# Fitting an antibody to FeoA, one side chain at a time

A glutamine in a loop of ferrous iron transport protein A (FeoA) sits where two heavy-chain loops of an antibody Fv meet, held by both hydrogen bonds and side-chain packing. Around it lie nonpolar strand residues and acidic loops.

The target sequence: MLRQDSLSFRGNKPSQAMTLGEARPGFSGTILAVDAAGVEGSLPADELERRLLEMGLMEGATVEVRHQGLIKRDPIAVRINGQASFALRRREAAAIFVISNI

The starting Fv: VH: QVQLVQSGAEVKKPGASVKVSCKASGYNFTDYWMHWVRQAPGQGLEWIGYIDPRAGIAYYNQKFKNRVTMTRDTSTSTAYMELSRLRSEDTAVYYCARNNIDPDTLSFTMDIWGQGTTLTVSS VL: DIQMTQSPSSLSASVGDRVTITCKASQSVRKVGNDRLNWYQQKPGKAPKLLIYAANKLQSGVPSRFSGSGSGTDFTLTISPVQAEDFATYYCQQQDFKTATFGAGTKLELK

Modelled complex:
Amino acid sequence: MLRQDSLSFRGNKPSQAMTLGEARPGFSGTILAVDAAGVEGSLPADELERRLLEMGLMEGATVEVRHQGLIKRDPIAVRINGQASFALRRREAAAIFVISNI
Amino acid sequence: QVQLVQSGAEVKKPGASVKVSCKASGYNFTDYWMHWVRQAPGQGLEWIGYIDPRAGIAYYNQKFKNRVTMTRDTSTSTAYMELSRLRSEDTAVYYCARNNIDPDTLSFTMDIWGQGTTLTVSS
Amino acid sequence: DIQMTQSPSSLSASVGDRVTITCKASQSVRKVGNDRLNWYQQKPGKAPKLLIYAANKLQSGVPSRFSGSGSGTDFTLTISPVQAEDFATYYCQQQDFKTATFGAGTKLELK
């Protein structure tokens, strides 16, 4: 028995990188980059990036996905560096690249 | 055993295209980005770009934009690099290399490399 | 774009020597308290092999005679003592999220 219990996924090599827009509630990770170049939306990529960085979504910040909305699992509630949560649309969060904390 | 096995040597004429493959085994292919790096005879290493095989999105060295396309087939765990409008200076060994991200330092590395594919472009 | 300058371009050494190879970045490679600077070894006809990451962290399976030091823009790879299997070309590399840049390489030859 052993050990493999609840932490078995954390003992496996984690996904190296994904976007925060793919994350489900319970996700915990660290931001690797903010890059909106491939993100669909009404805002120019550099403006979206600037807004995300102003919220504290920058390289090295920790993020947790706390909750998600009922409709299409959107928006997500994201806790940054252990602080208060903020709401993000998944398409905005697709600009945020993360590595999972396992 | 984590392993990257590349397709065999190619001989092409100027103006043609080449598509090199890199088959991954021993790990979850979509969990790691894949770089392509080339080395002309007697020269150093030159980064071409990488693909995120989960998303199918690639990032290219500007030197190669408009001539390089990176793709993958997740069902066969294979990455591809296609280089078009070949010139004699494209003669090189082409490597694929797995990207690793160290969670403690947030460092990016090329930790596992394919054996290389020799491309010769000659008239 | 960050440019990486290695020196020397080549050097000769005997087994047992201590050698140093330098790498200079055109701008700081430090992010979030860590330097994004790697060292690779390449033997003729073979793919490169990762030796050092984050300026000074030894990759698993690499002998402790290899060490890295420096910060910001100036970095050093040290091999001490040089062994017969260490005659190869060494590359420094900066890598961030969107780009990677290699130095031109330093060839270590048997004296």

Every structure and every change in binding here is a computer prediction, with nothing measured at the bench. Antibody residues are labelled heavy or light and numbered sequentially along each chain.

That glutamine is target Q16. At the start, heavy D31 and I101 hydrogen-bond to it through their backbones, and heavy Y32 rests against it. Heavy I101, heavy L106 and light F97 cover the strands, while light K31, R36 and K98 form salt bridges with the acidic loops. Each mutant is compared with the current lead, the best design up to that point.

## The strand surface and its border

Heavy Y59L, in CDR-H2, sends predicted binding sharply downward. The tyrosine only grazes target D35 and F97, yet with leucine the antibody cannot be placed reliably on FeoA. Such faint contacts do not explain so large a loss, and the starting design stays.

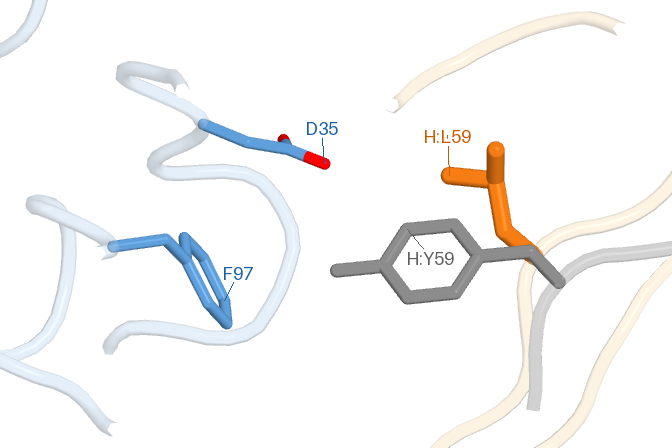
Heavy Y59L beside target D35 and F97, with the old side chain in gray, the new one in orange and target residues in blue. Dashes in these pictures mark polar contacts in a single prediction; the text counts only contacts that most of the models share.

Swapped into the current lead, heavy F108Y in CDR-H3 boosts predicted binding. The phenylalanine has no consistent contact with FeoA, whereas the tyrosine just reaches target L32. Its added hydroxyl may help fill the space, though that touch is thin evidence for a cause. This mutant becomes the current lead.

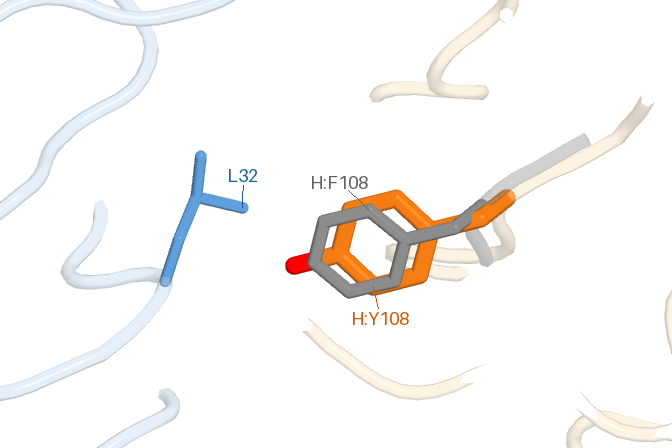
Heavy F108Y near target L32.

The heavy L106N mutant's modelled grip is looser than before. This CDR-H3 leucine lies against target T30, while asparagine merely skims target T30, L32 and I99. A polar amide is probably a poor partner for this largely nonpolar stretch, so leucine stays.

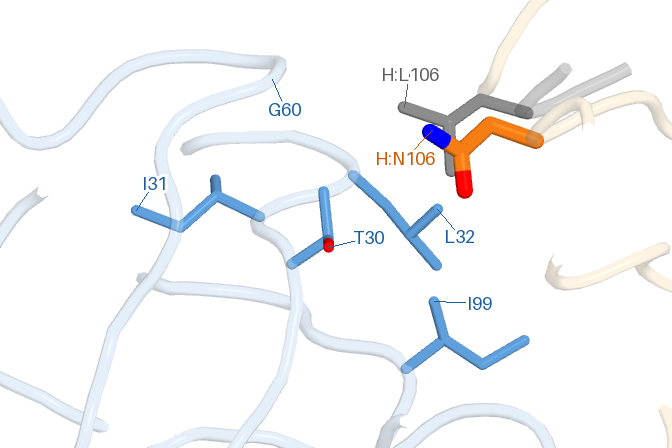
Heavy L106N with target T30, L32 and I99.

What light F97Y produces is much weaker predicted binding. The CDR-L3 phenylalanine nestles against target A33 and the target's own F97, but the tyrosine version yields no trustworthy complex. The extra hydroxyl may be hard to accommodate there, and the replacement is dropped.

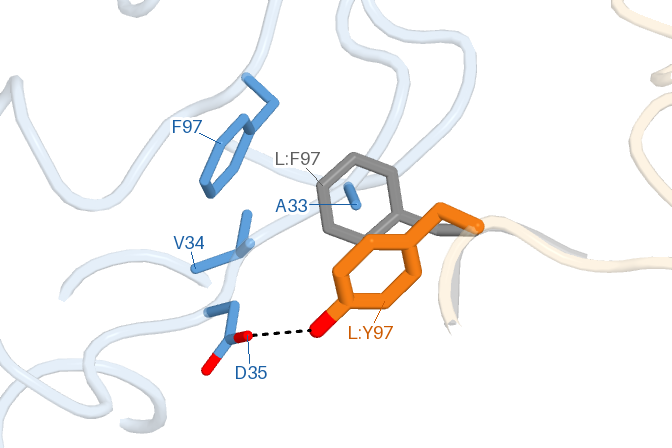
Light F97Y with target A33, V34, D35 and F97.

For heavy Y108N, expected affinity falls far below that of the current lead. The tyrosine's slight touch on target L32 gives way to an uncertain binding arrangement. Perhaps nonpolar bulk here supports the shape of CDR-H3, a job a small amide would do poorly. Tyrosine remains.

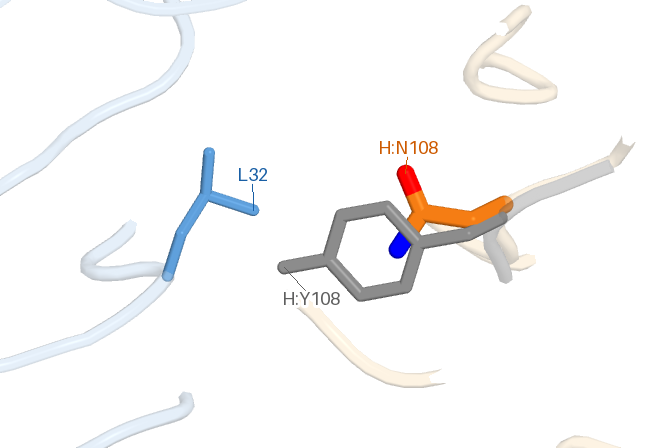
Heavy Y108N laid onto the earlier design's pose, near target L32.

## Around the glutamine loop

Heavy R54W, in CDR-H2, moves predicted binding in neither direction. Arginine hydrogen-bonds to target S15 and the backbone of target A17, leans on target M18 and forms a salt bridge with target E22. With tryptophan the antibody shifts, and the ring meets target R10 and hydrogen-bonds to target E22. The new contacts may offset the lost ones, but arginine is kept.

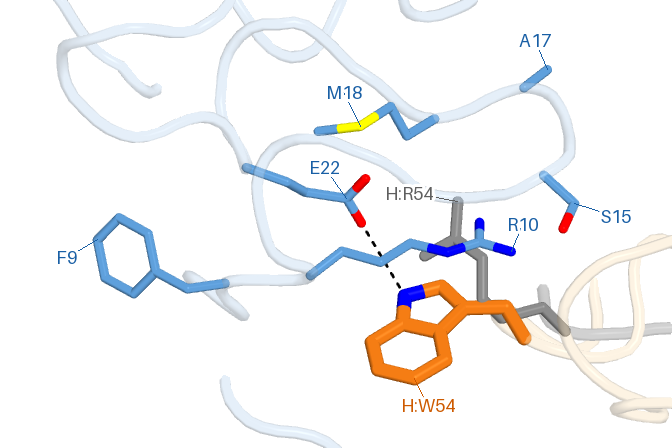
Heavy R54W among target R10, S15, A17, M18 and E22.

Introduced into the current lead, heavy N99S impairs computed binding. This CDR-H3 asparagine only brushes target Q16, and serine makes no lasting contact. The effects spread, however: the pose changes, heavy D31 and Y32 lose their packing against target S15 and Q16 respectively, and heavy I101 loses its backbone hydrogen bond to target Q16. Asparagine may hold its neighbours in position, and it stays.

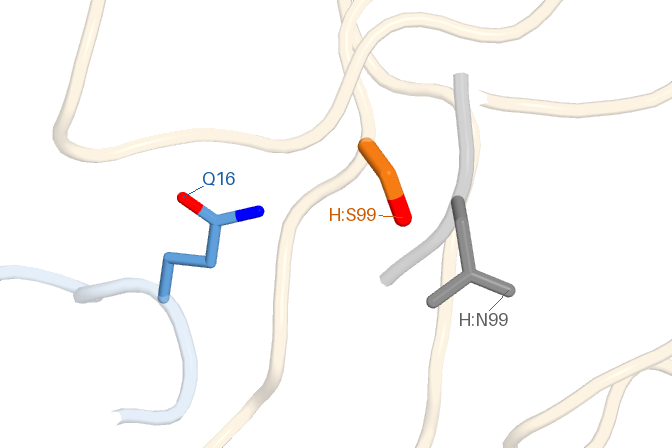
Heavy N99S beside target Q16.

The heavy I101E mutant's predicted hold on FeoA is far looser. Besides its backbone bond, this CDR-H3 isoleucine fits its side chain against target Q16, L32 and I99. Glutamate leaves no dependable pose, plausibly because burying a charge against leucine and isoleucine strips away water and offers nothing in return. The current lead is unchanged.

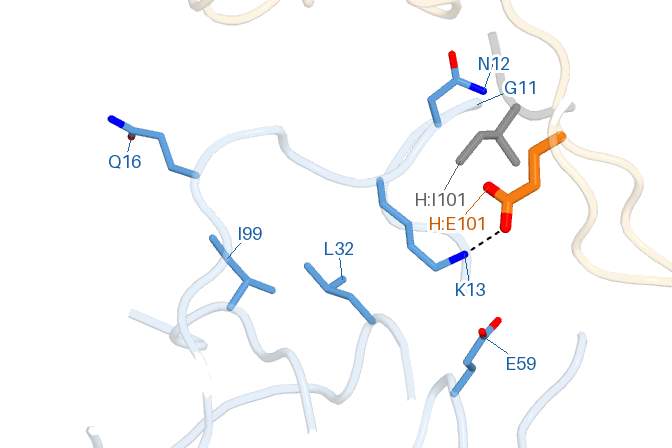
Heavy I101E with target Q16, L32 and I99.

## Both chains at the target's phenylalanine

Heavy A55R produces tighter binding in the prediction. Alanine at this CDR-H2 position makes no regular contact, whereas arginine reaches target F97 as the antibody repositions. Arginine's long chain and flat guanidinium group can both lie against an aromatic ring, which may account for the gain. The current lead now carries heavy A55R and F108Y.

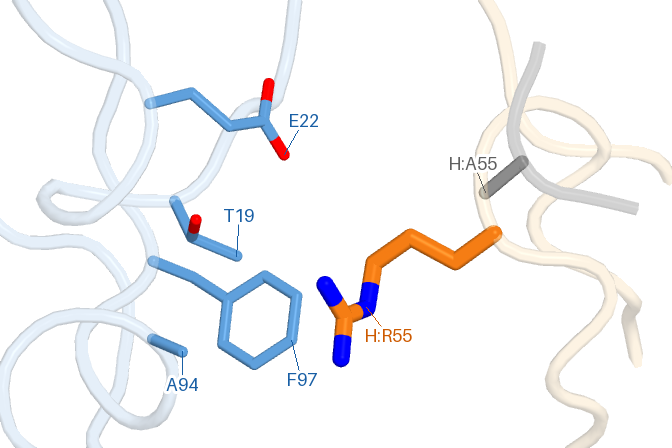
Heavy A55R with target T19, E22, A94 and F97.

For light D96Q, in CDR-L3, computed affinity stays about level. Neither side chain engages FeoA consistently, so the charge here seems to matter little. Heavy L106 picks up packing against target L32 without a clear benefit, and the replacement is not carried forward.

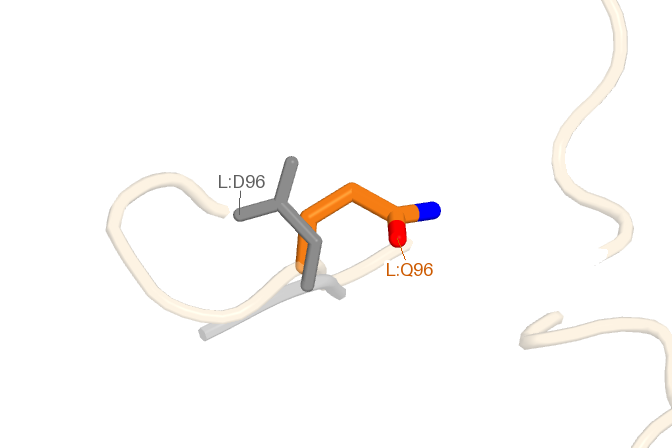
Light D96Q, with no target residue close enough to draw.

With light F97I, the direction of predicted binding is steeply downward. Phenylalanine now covers target A33, D35 and F97. Isoleucine keeps target A33 and F97 but lets go of D35, and heavy Y59 also loses its hydrogen bond and packing with that aspartate. Being nonpolar is apparently not enough, and the broad, flat ring is retained.

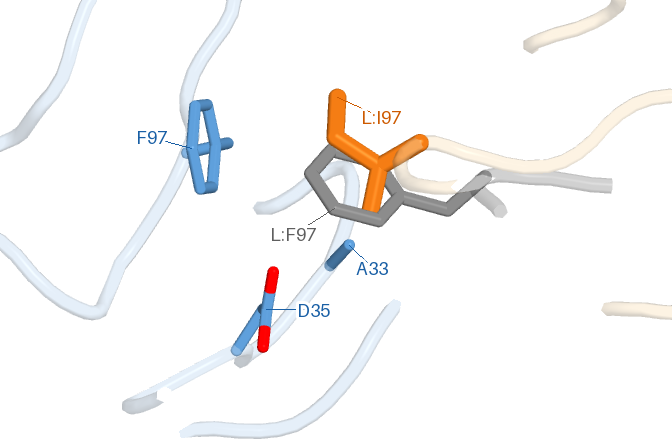
Light F97I facing target A33, D35 and F97.

Placed in a lead that now includes heavy R55, light F97Y again impairs modelled binding, though less severely. Tyrosine preserves the contacts with target A33, D35 and F97 and even adds a hydrogen bond to that aspartate. The bond may not repay the cost of taking both groups out of water. Phenylalanine stays.

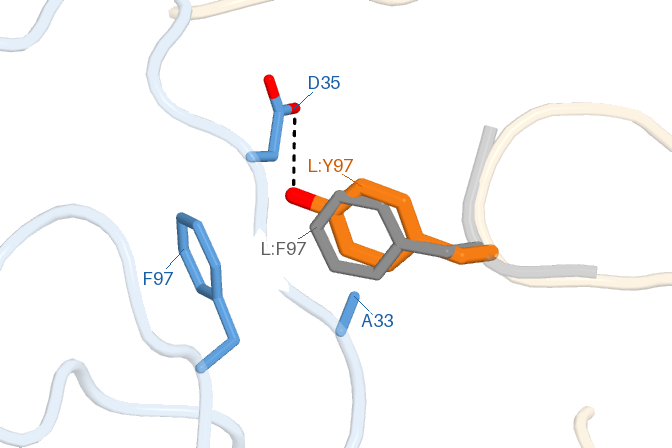
Light F97Y facing target A33, D35 and F97.

## CDR-H1 and CDR-H2

The heavy Y32F mutant's computed grip is about as tight as before. In the current lead, this CDR-H1 tyrosine rests on target P14, while phenylalanine settles against target Q16 instead. The hydroxyl looks dispensable, but removing it brings no advantage and the lead stands.

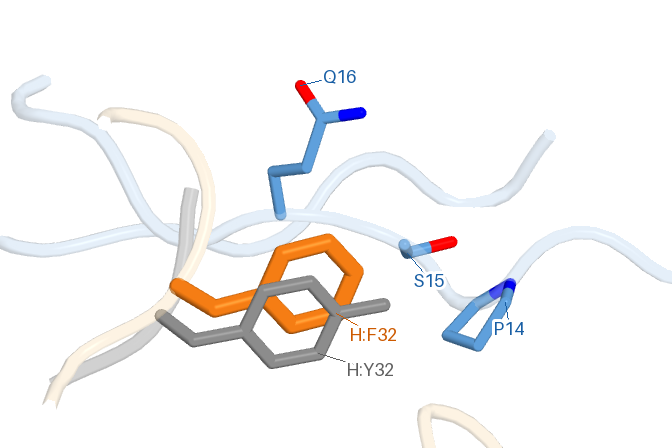
Heavy Y32F along target P14, S15 and Q16.

What heavy Y32I yields is essentially unaltered predicted binding. Isoleucine gives up the contact with target P14 and finds no stable substitute. Together with the phenylalanine result, this suggests that the ring contributes little despite touching the target. Tyrosine is left in place.

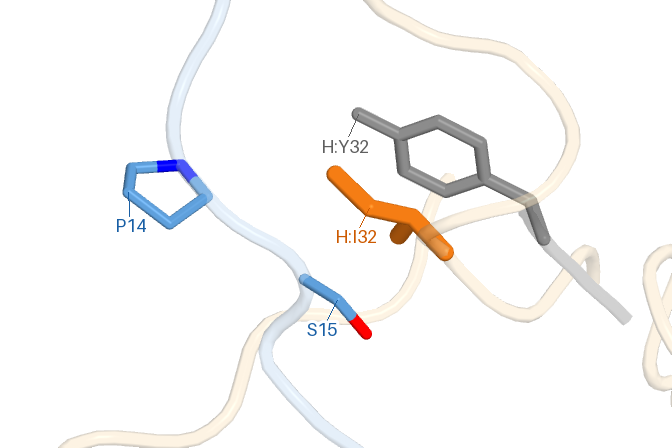
Heavy Y32I near target P14 and S15.

For heavy R55K, expected affinity falls. Lysine keeps the positive charge, but the pose moves, and arginine's packing against target F97 dwindles to glancing contact with target T19 and F97. Arginine's reach and flat tip therefore seem to matter more than charge alone, and it is kept.

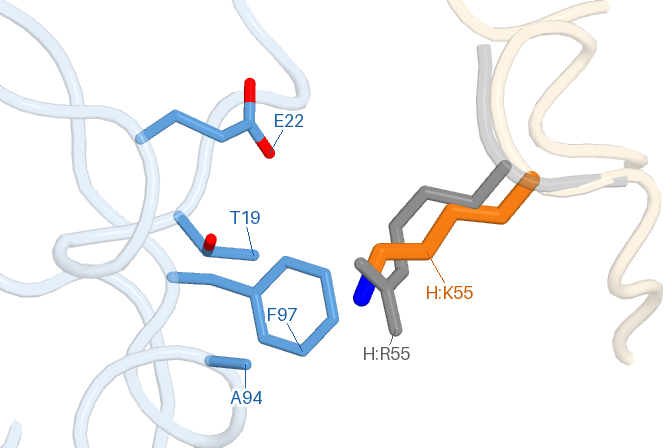
Heavy R55K with target T19, E22, A94 and F97.

Heavy W33F, in CDR-H1, moves predicted binding upward. Tryptophan sits against target A17, while the smaller phenylalanine contacts both target A17 and F97. Heavy D31 gains a hydrogen bond to target S15 and a backbone-to-backbone bond with target A17, and light F97 trades target D35 for L32. A smaller ring may let the surfaces seat more closely. The replacement joins the current lead.

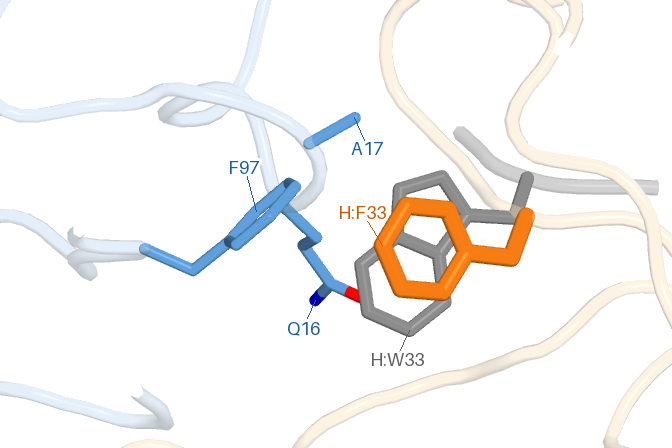
Heavy W33F with target Q16, A17 and F97.

## The acidic edge at target E59

Swapped into this lead, light R36H weakens predicted binding. The CDR-L1 arginine forms a salt bridge with target E59, whereas histidine, shorter and mostly uncharged, has no persistent contact. Light K31 takes up a bridge to that glutamate, but light F97 and K98 lose packing against target L32 and D35 respectively. The substitute bridge appears insufficient, and arginine stays.

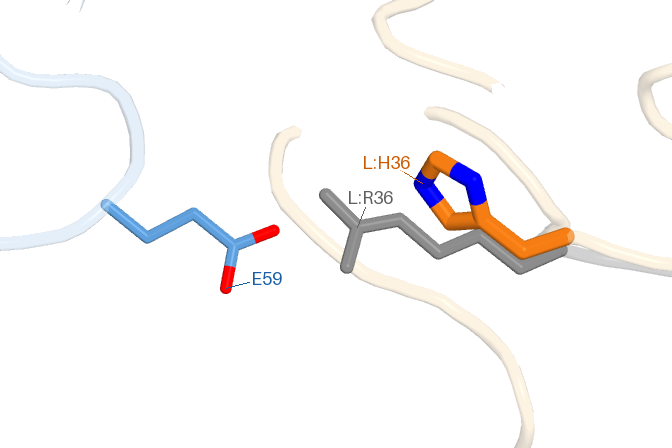
Light R36H beside target E59.

The heavy Y108I mutant's modelled grip is neither clearly tighter nor looser. Tyrosine lightly touches target L32 and E59, and isoleucine holds on to neither. Elsewhere, heavy R54 gains packing with target A17 and light K98 a salt bridge with target E49, while heavy I101 loses target I99. These changes may balance out, and tyrosine is retained.

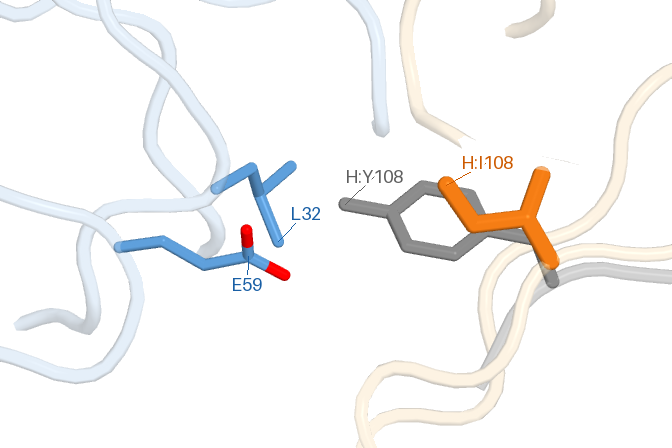
Heavy Y108I near target L32 and E59.

## The whole interface

The best design overall carries heavy W33F, A55R and F108Y. Its predicted binding is far better than that of the start, and its interface is modelled with confidence.

Its sequence: VH: QVQLVQSGAEVKKPGASVKVSCKASGYNFTDYFMHWVRQAPGQGLEWIGYIDPRRGIAYYNQKFKNRVTMTRDTSTSTAYMELSRLRSEDTAVYYCARNNIDPDTLSYTMDIWGQGTTLTVSS VL: DIQMTQSPSSLSASVGDRVTITCKASQSVRKVGNDRLNWYQQKPGKAPKLLIYAANKLQSGVPSRFSGSGSGTDFTLTISPVQAEDFATYYCQQQDFKTATFGAGTKLELK

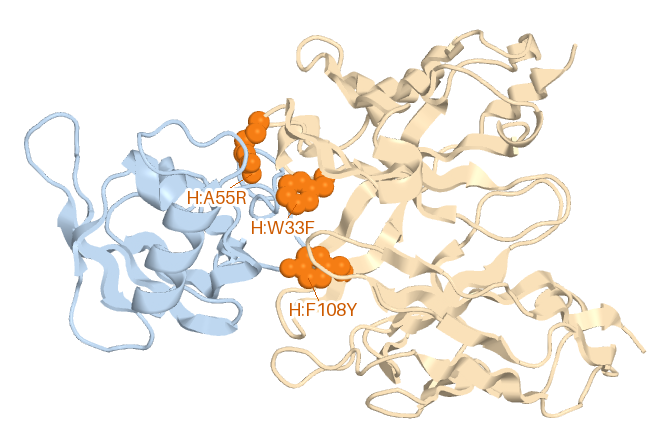
The final complex, with FeoA in pale blue, the antibody in pale orange and the side chains that differ from the start as orange spheres.

Over FeoA's strands, the predictions favor closely fitted nonpolar side chains: heavy I101 against target L32 and I99, heavy L106 against target T30, and light F97 against target L32, A33 and F97. Near that target phenylalanine, they prefer phenylalanine to tryptophan at heavy 33, and arginine to alanine or lysine at heavy 55.

The target's loops call for polar partners. Heavy D31, N100 and I101 hydrogen-bond to target Q16, with heavy N99 apparently in support. Light R36 pairs with target E59, and light K98 and heavy Y59 engage target D35. Heavy 32, heavy 54 and light 96 tolerate the replacements tried. Heavy 108 accepts tyrosine or isoleucine, which hints at a need for nonpolar bulk, although bulk does not explain tyrosine's edge over phenylalanine.

The predictions argue against a negative charge at heavy 101, asparagine at heavy 106 or 108, and shorter side chains at heavy 59, heavy 99 or light 36. At light 97, they favor keeping the plain phenyl ring, neither adding a hydroxyl nor trading it for a branched chain.